The target is an HD domain protein from Streptococcus, and the binder is a small protein of two helices joined by a short loop. The chemical problem is a mixed surface. Greasy side chains on the target's helices invite an apolar binder face, yet acidic residues lie close by, and an exposed loop adds a further patch. A binder has to bury the first, answer the charge of the second and find some grip on the third.

Target sequence: MISKSNLDTLSKERKQFFQRWDQIDVEVRQVKRFEEAIDDLYGNAVFSLSQIENLPMNRMDAYDFDDILFSVQRNHHLLSLDIEDQRIELKKEEKAIEERLQNLQREYNQALDEEDRMN

Starting design: MSESSKRDKKRKKRIFELILETFELLSDSLYKVIKRNGGKKIYKIYRKRFEKNEKSLSKIMKKI

The predicted pose of the binder on its target:
Amino acid sequence: MISKSNLDTLSKERKQFFQRWDQIDVEVRQVKRFEEAIDDLYGNAVFSLSQIENLPMNRMDAYDFDDILFSVQRNHHLLSLDIEDQRIELKKEEKAIEERLQNLQREYNQALDEEDRMN
Amino acid sequence: MSESSKRDKKRKKRIFELILETFELLSDSLYKVIKRNGGKKIYKIYRKRFEKNEKSLSKIMKKI
């Protein structure tokens, strides 16, 4: 009874980590699609600003425009860093789940062996 | 897990703020630079291009 309850607990925990492992794959694909959307957005924004740069401007407006363009490109860079950080955190979690599942499998096998060897 | 959840919320806040600032920069460039320097005809042409950027930005902000 106690050994069977321990096996049930290990089995539930193992199932929860498998479900989380599958969810990480979903989240990795979502991060990739989000990155593509961000790159498309900032590519279009920079292209739009570059077309404006071809218009005649006085020196003060040209300076202000260059500052805007720089700030947009800086924001894209900072977003890219945050997206990469999210990717790294997902990779770390994936590895931790793999290690946890290996440990849970060993614990489950040990609990099975102990139950079988008890007379 | 609480630390991971707090880090995720902080990252989402930074992403939202950067996207919102970019929207404001695009709007400012359209109003201050194009309208003053390009006249009504040129303003109308580039206004449509920036409207596409605003729509894309709005869609991305909803995903956050």

In the starting model, Arg7 and Arg14 of the binder form salt bridges with Glu89 and Asp82 of the target. Leu18, Leu25 and Ile60 cover apolar surface, and Arg36 pairs with Asp61. Every effect on binding described here comes from a computed score of the interface, as the structures do from modelling; nothing has been measured. Each step alters the parent, meaning the best design so far.

### Step 1: R11F and L26F

The substitutions R11F and L26F, both in helix 1, are together disfavored by the calculation, and the parent stays. In the parent, Arg11 lies against Asp82 and Gln86 of the target, while Leu26 fills a spot beside Ala45 and Leu49. With both changed, the model finds no reliable placement for either new ring. Losing a positive charge near Asp82 may hurt, but the pair cannot be separated.

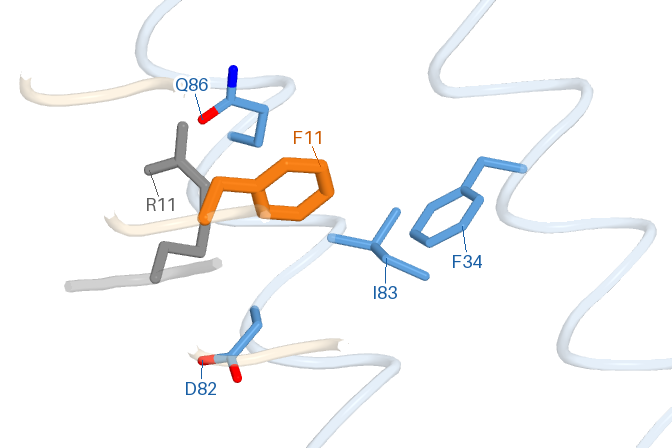
R11F, with the old arginine in gray, the new phenylalanine in orange and the target's Phe34, Asp82, Ile83 and Gln86 in blue. Throughout, dashed lines are the polar contacts of just the one model drawn; the discussion ignores those that don't recur across predictions.

### Step 2: K63M

K63M, near the end of helix 2, scores above the parent and is carried forward. Lys63 has no lasting contact with the target; Met63 rests against Arg33 and Phe34. A flexible, uncharged side chain probably suits this spot better than a lysine, which would bring its positive charge close to that of Arg33.

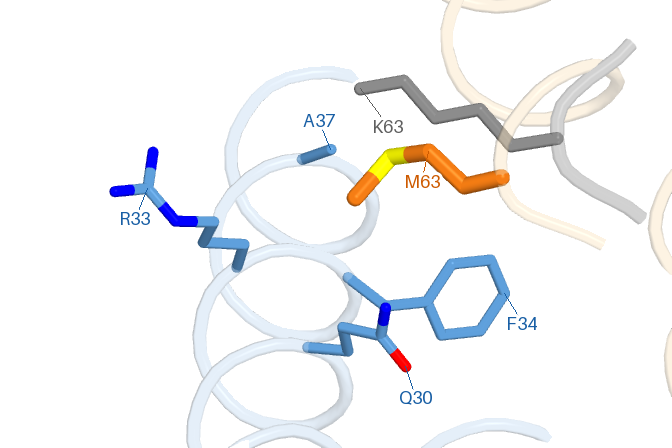
K63M beside the target's Gln30, Arg33, Phe34 and Ala37.

### Step 3: L25Y

L25Y, in the middle of helix 1, scores below the parent and is dropped. Leu25 nestles among Ile68, Ser71 and Val72 of the target, whereas Tyr25 has no dependable position in the model. The likely reason is size: a bulky ring has to fit where a compact leucine sat.

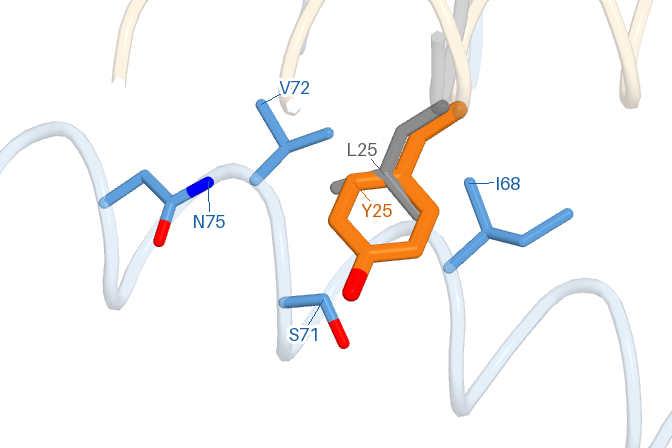
L25Y facing the target's Ile68, Ser71, Val72 and Asn75.

### Step 4: R14E

With R14E, in helix 1, the design is expected to be a weaker binder, so the parent is kept. Arg14 forms a salt bridge with the target's Asp82. Glutamate reverses the charge, and the model no longer places the residue with any certainty. Two acidic side chains would be expected to repel each other here.

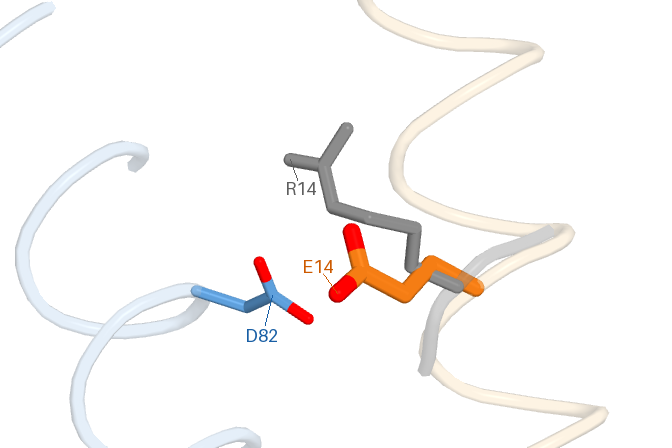
R14E opposite Asp82 of the target.

### Step 5: R7K, R11E and M63I

R7K, R11E and M63I are tried together, and the modelled interaction gets much weaker; none is kept. In the parent, Arg7 pairs with Asp85 and Glu89, Arg11 pairs with Asp85 and also touches Asp82 and Gln86, and Met63 covers Arg33 and Phe34. None of the three replacements has a trustworthy pose. Setting Glu11 among acidic residues is a plausible cause, though the combination leaves the blame unassigned.

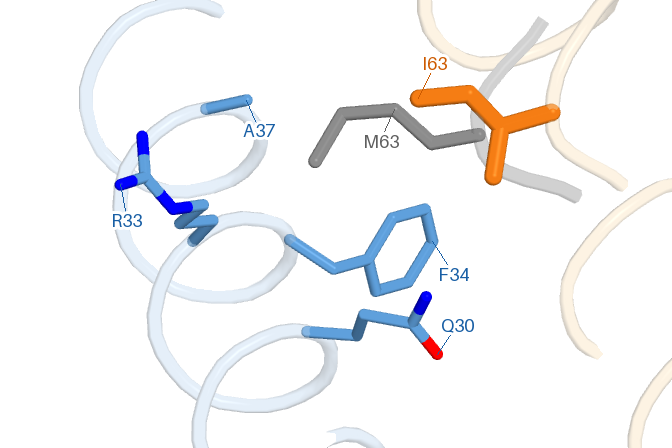
M63I, laid onto the earlier design's pose, near the target's Gln30, Arg33, Phe34 and Ala37.

### Step 6: E21K and L26R

The pair E21K and L26R, both in helix 1, is strongly disfavored by the calculation, and the parent stands. Glu21 only grazes Asn75 of the target, while Leu26 sits against Ala45 and Leu49. Neither new side chain is placed reliably. A charged arginine looks ill suited to the apolar surroundings of position 26, but this step cannot tell its effect from that of Lys21.

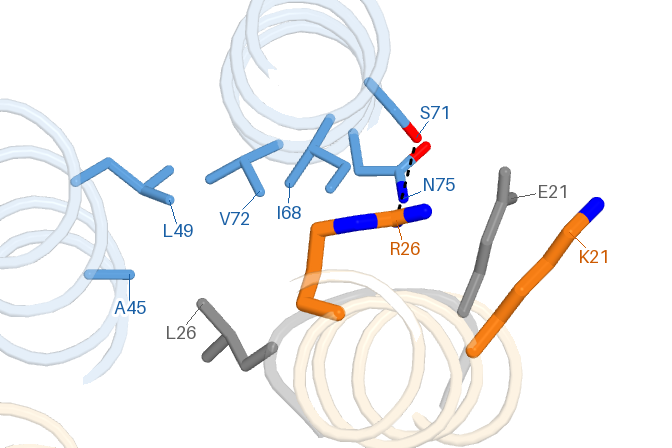
L26R and E21K, with the target's Ala45, Leu49, Ile68, Ser71, Val72 and Asn75.

### Step 7: N37Y

N37Y, at the end of helix 1, is favored by the calculation and joins the parent. Asn37 makes no steady contact. Tyr37 lies over Leu55 and Met57 in the target's loop and hydrogen-bonds to Asp61. An aromatic ring that also carries a polar group seems to match this mixture of greasy and acidic neighbors.

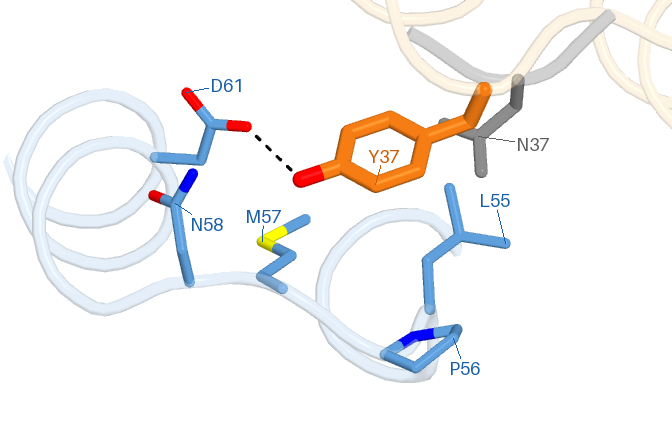
N37Y at the target's Leu55, Pro56, Met57, Asn58 and Asp61.

### Step 8: E21K

E21K, now on its own, scores far below the parent and is rejected. Lys21 grazes Asn75 just as Glu21 did, so the direct contact does not explain the drop. Nearby, Thr22 loses Val72 and Leu26 loses Leu49. One possible reason is charge, since the target's Arg74 is next to Asn75 in the chain and would not welcome a second positive group.

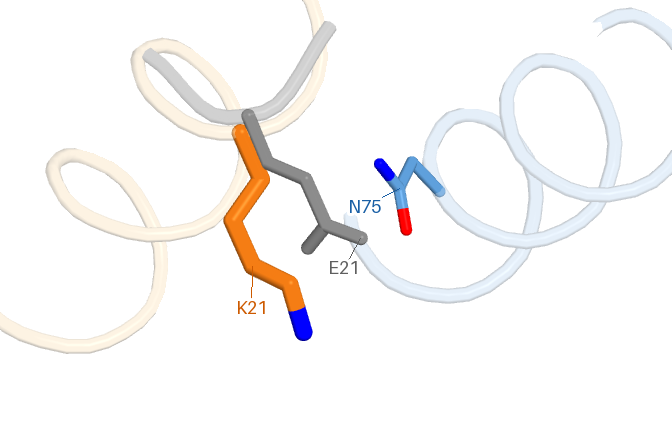
E21K beside Asn75 of the target.

### Step 9: L25E

L25E makes the modelled interaction much weaker, and Leu25 is retained. Glu25 keeps the neighboring Ser71, now with a hydrogen bond, but gives up Ile68 and Val72. A charged side chain probably pays too much for sitting against apolar surface, and one polar contact does not make up for it.

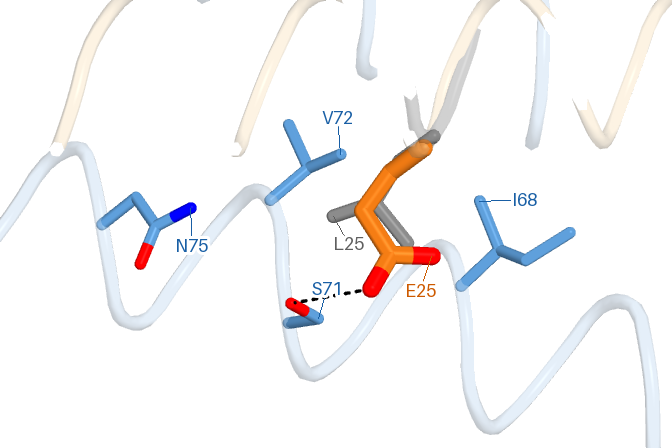
L25E near the target's Ile68, Ser71, Val72 and Asn75.

### Step 10: L18F

L18F, in helix 1, is expected to be a much weaker binder, and the parent is unchanged. Leu18 sits among Asn75, Leu78 and Leu79 of the target; Phe18 is given no reliable pose. Both residues are apolar, so the larger ring is the likelier difficulty.

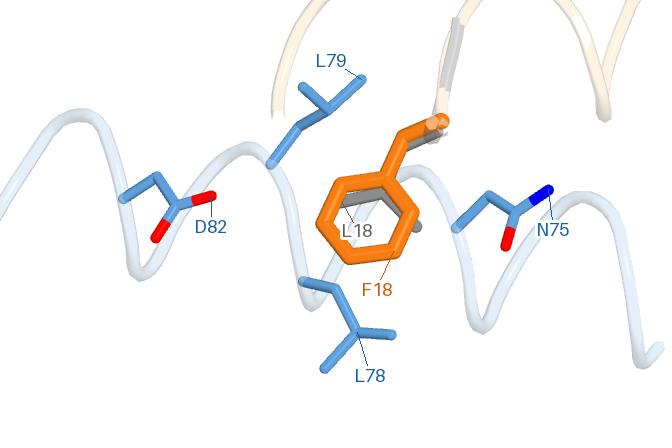
L18F with the target's Asn75, Leu78, Leu79 and Asp82.

### Step 11: K32R and L57M

K32R in helix 1 and L57M in helix 2 together score level with the parent, which is left as it was. Arg32 keeps the salt bridge that Lys32 makes with Asp64 and also covers Phe65. Met57 loses the light touch that Leu57 has with Leu41. Conserving the charge at position 32 may be why so little changes.

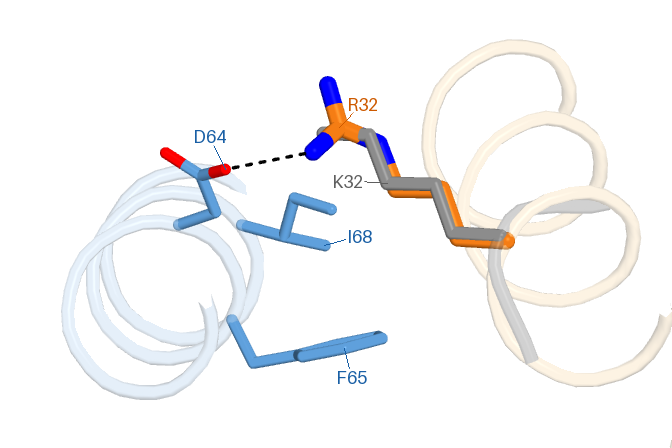
K32R at the target's Asp64, Phe65 and Ile68.

### Step 12: N53L

N53L, in helix 2, makes the modelled interaction stronger and is carried forward. Asn53 merely brushes Leu41, Asn44, Ala45 and Ser48, whereas Leu53 presses against the first three. The apolar leucine probably fits better beside Leu41 and Ala45. The gain comes even though Leu26 loses Leu49 and Tyr46 loses a hydrogen bond to the backbone of Gln51.

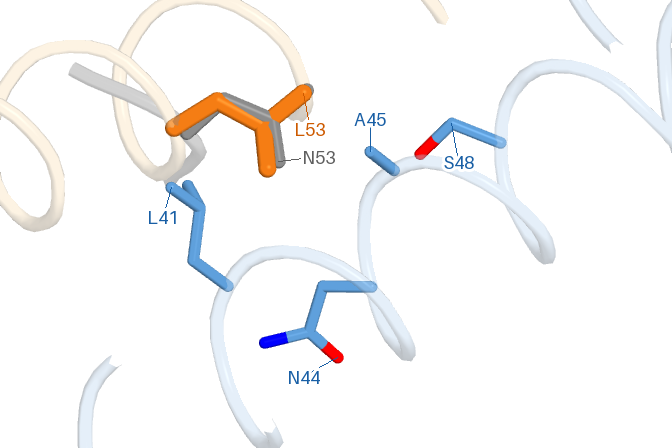
N53L against the target's Leu41, Asn44, Ala45 and Ser48.

### Step 13: I19L and D28K

I19L and D28K, both in helix 1, are jointly favored by the calculation, and both enter the parent. Leu19 keeps the contact with Leu79 that Ile19 had but gives up Ile38. Lys28 lies along Ile68, which Asp28 scarcely reached. The longer carbon chain of lysine could account for that new contact, yet neither substitution can claim the gain alone.

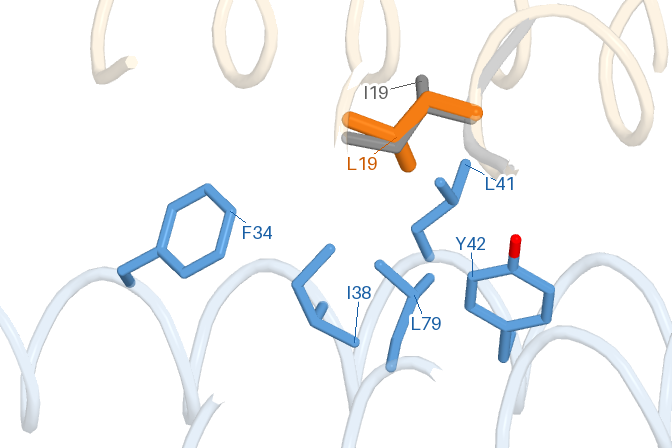
I19L among the target's Phe34, Ile38, Leu41, Tyr42 and Leu79.

### Step 14: R14L

R14L falls far below the parent, so Arg14 stays. Leu14 has no steady contact, and the salt bridge with Asp82 disappears. Arg11 forms one with Asp82 instead, but the prediction does not recover. An apolar side chain simply cannot answer the aspartate's charge.

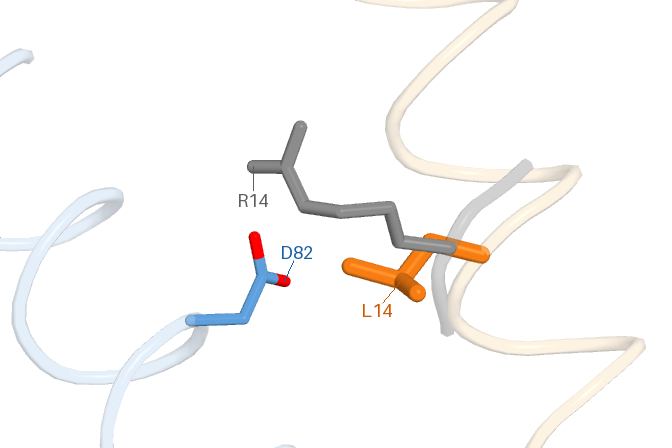
R14L facing Asp82 of the target.

### Step 15: E3G, S29A and Y46F

E3G, S29A and Y46F, taken together, leave the calculated binding about where it was, and none is adopted. Position 3 touches nothing steadily before or after. Ala29 keeps the contacts of Ser29 with Phe65 and Ile68. Phe46, in helix 2, loses the side-chain hydrogen bond to the backbone of Ile52 but still covers Ile52 and reaches Gln51. Keeping the aromatic ring may offset that loss.

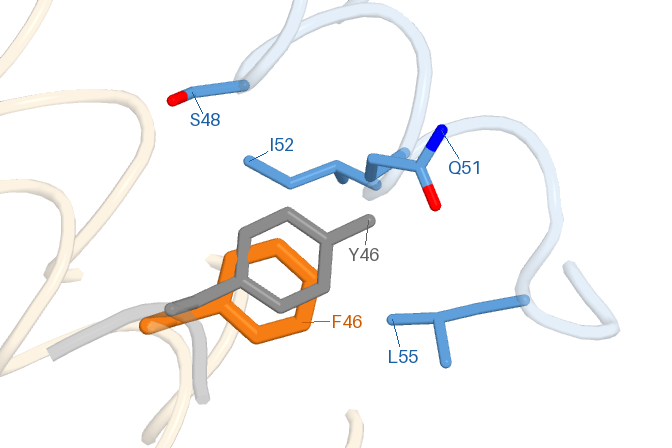
Y46F, from the three-part change, near the target's Ser48, Gln51, Ile52 and Leu55.

### Step 16: Y46F

Y46F alone is neither favored nor disfavored to any clear degree, and the parent keeps Tyr46. Again the hydrogen bond to the backbone of Ile52 goes while the ring stays against Gln51 and Ile52. This suggests that the ring matters more here than the polar group tyrosine adds.

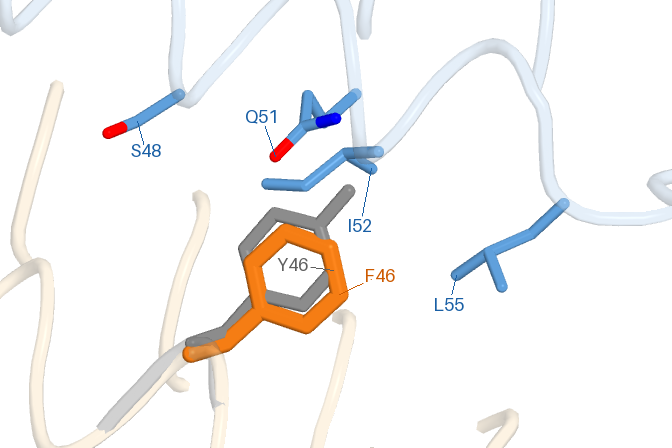
Y46F alone, with the target's Ser48, Gln51, Ile52 and Leu55.

### Step 17: R14M

R14M is disfavored by the calculation, and Arg14 remains. Met14 still lies against Asp82 but cannot form the salt bridge. Contact without a positive charge seems not to be enough, even with Arg11 again pairing with Asp82.

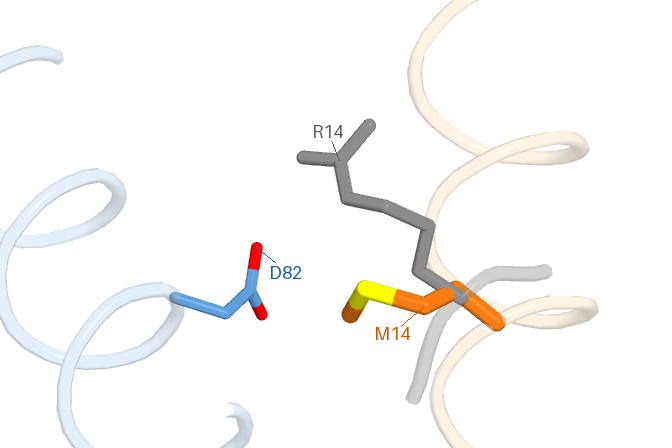
R14M beside Asp82 of the target.

### Step 18: S29A, R36L and I64V

The set S29A, R36L and I64V scores above the parent, and all three are carried forward. Ala29 keeps Ile68 but not Phe65. Leu36 stays against Asp61 without the salt bridge Arg36 made, and Val64, in the tail, still touches Phe34. These contacts do not explain the gain, and the three cannot be ranked. S29A was also part of a set that changed nothing clear.

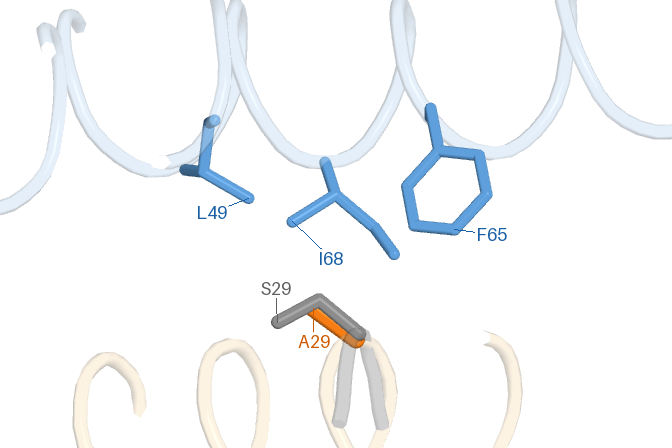
S29A near the target's Leu49, Phe65 and Ile68.

### Step 19: E21S, Y46F and R49Q

E21S, Y46F and R49Q together give a design that scores on a par with the parent, which is not replaced. Ser21 trades a salt bridge with Arg74 for a hydrogen bond to Asn75. Phe46 keeps Gln51, Ile52 and Leu55 but not the hydrogen bond to the backbone of Gln51, and Gln49 gains one to Ser48. Small polar losses and gains may roughly cancel.

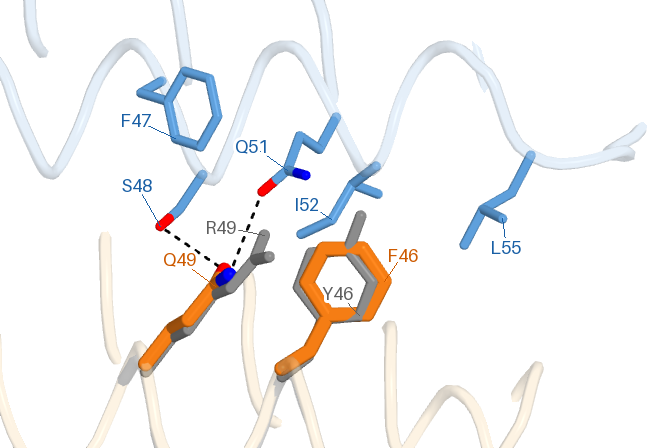
Y46F and R49Q with the target's Phe47, Ser48, Gln51, Ile52 and Leu55.

### The best design

The overall best is the parent that emerged from Step 18. It carries I19L, D28K, S29A, R36L, N37Y, N53L, K63M and I64V, and it is expected to be a much stronger binder than the starting design.

Final design: MSESSKRDKKRKKRIFELLLETFELLSKALYKVIKLYGGKKIYKIYRKRFEKLEKSLSKIMKMV

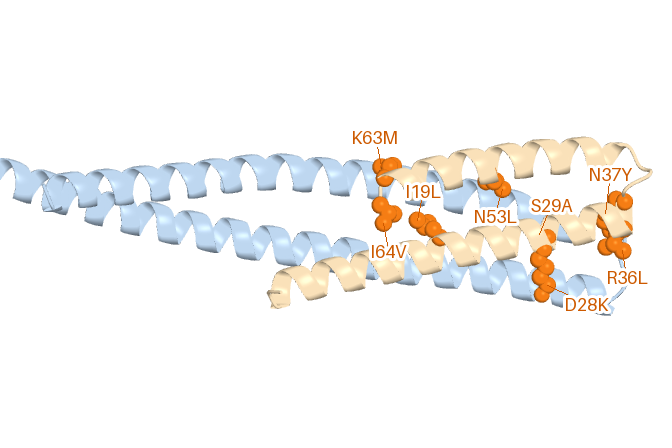
The whole final complex, with the target in pale blue, the binder in pale orange and the side chains that differ from the start as orange spheres.

### What this target wants from a binder

The predictions favor a positively charged start to helix 1. Arg14 is the best tested: glutamate, leucine and methionine all do worse opposite Asp82. Arg7 and Arg11 also face acidic residues, but they were changed only in company, so their separate worth is uncertain.

Further along the helix, compact leucines are favored at 18 and 25. Phenylalanine does badly at 18, as do tyrosine and glutamate at 25. Leucine also looks suitable at 26, though its replacements were never tested alone. Lysine is best avoided at 21, while serine there is tolerated in combination. At 32, a positive charge near Asp64 seems worth keeping.

Tyrosine at 37 is favored where the target's loop meets Asp61. On helix 2, leucine suits 53 and methionine suits 63, both replacing polar side chains that gained little. An aromatic ring serves at 46, with or without tyrosine's polar group. The benefits seen with changes at 19, 28, 29, 36 and 64 belong to groups, so no single one of them should be taken as a rule.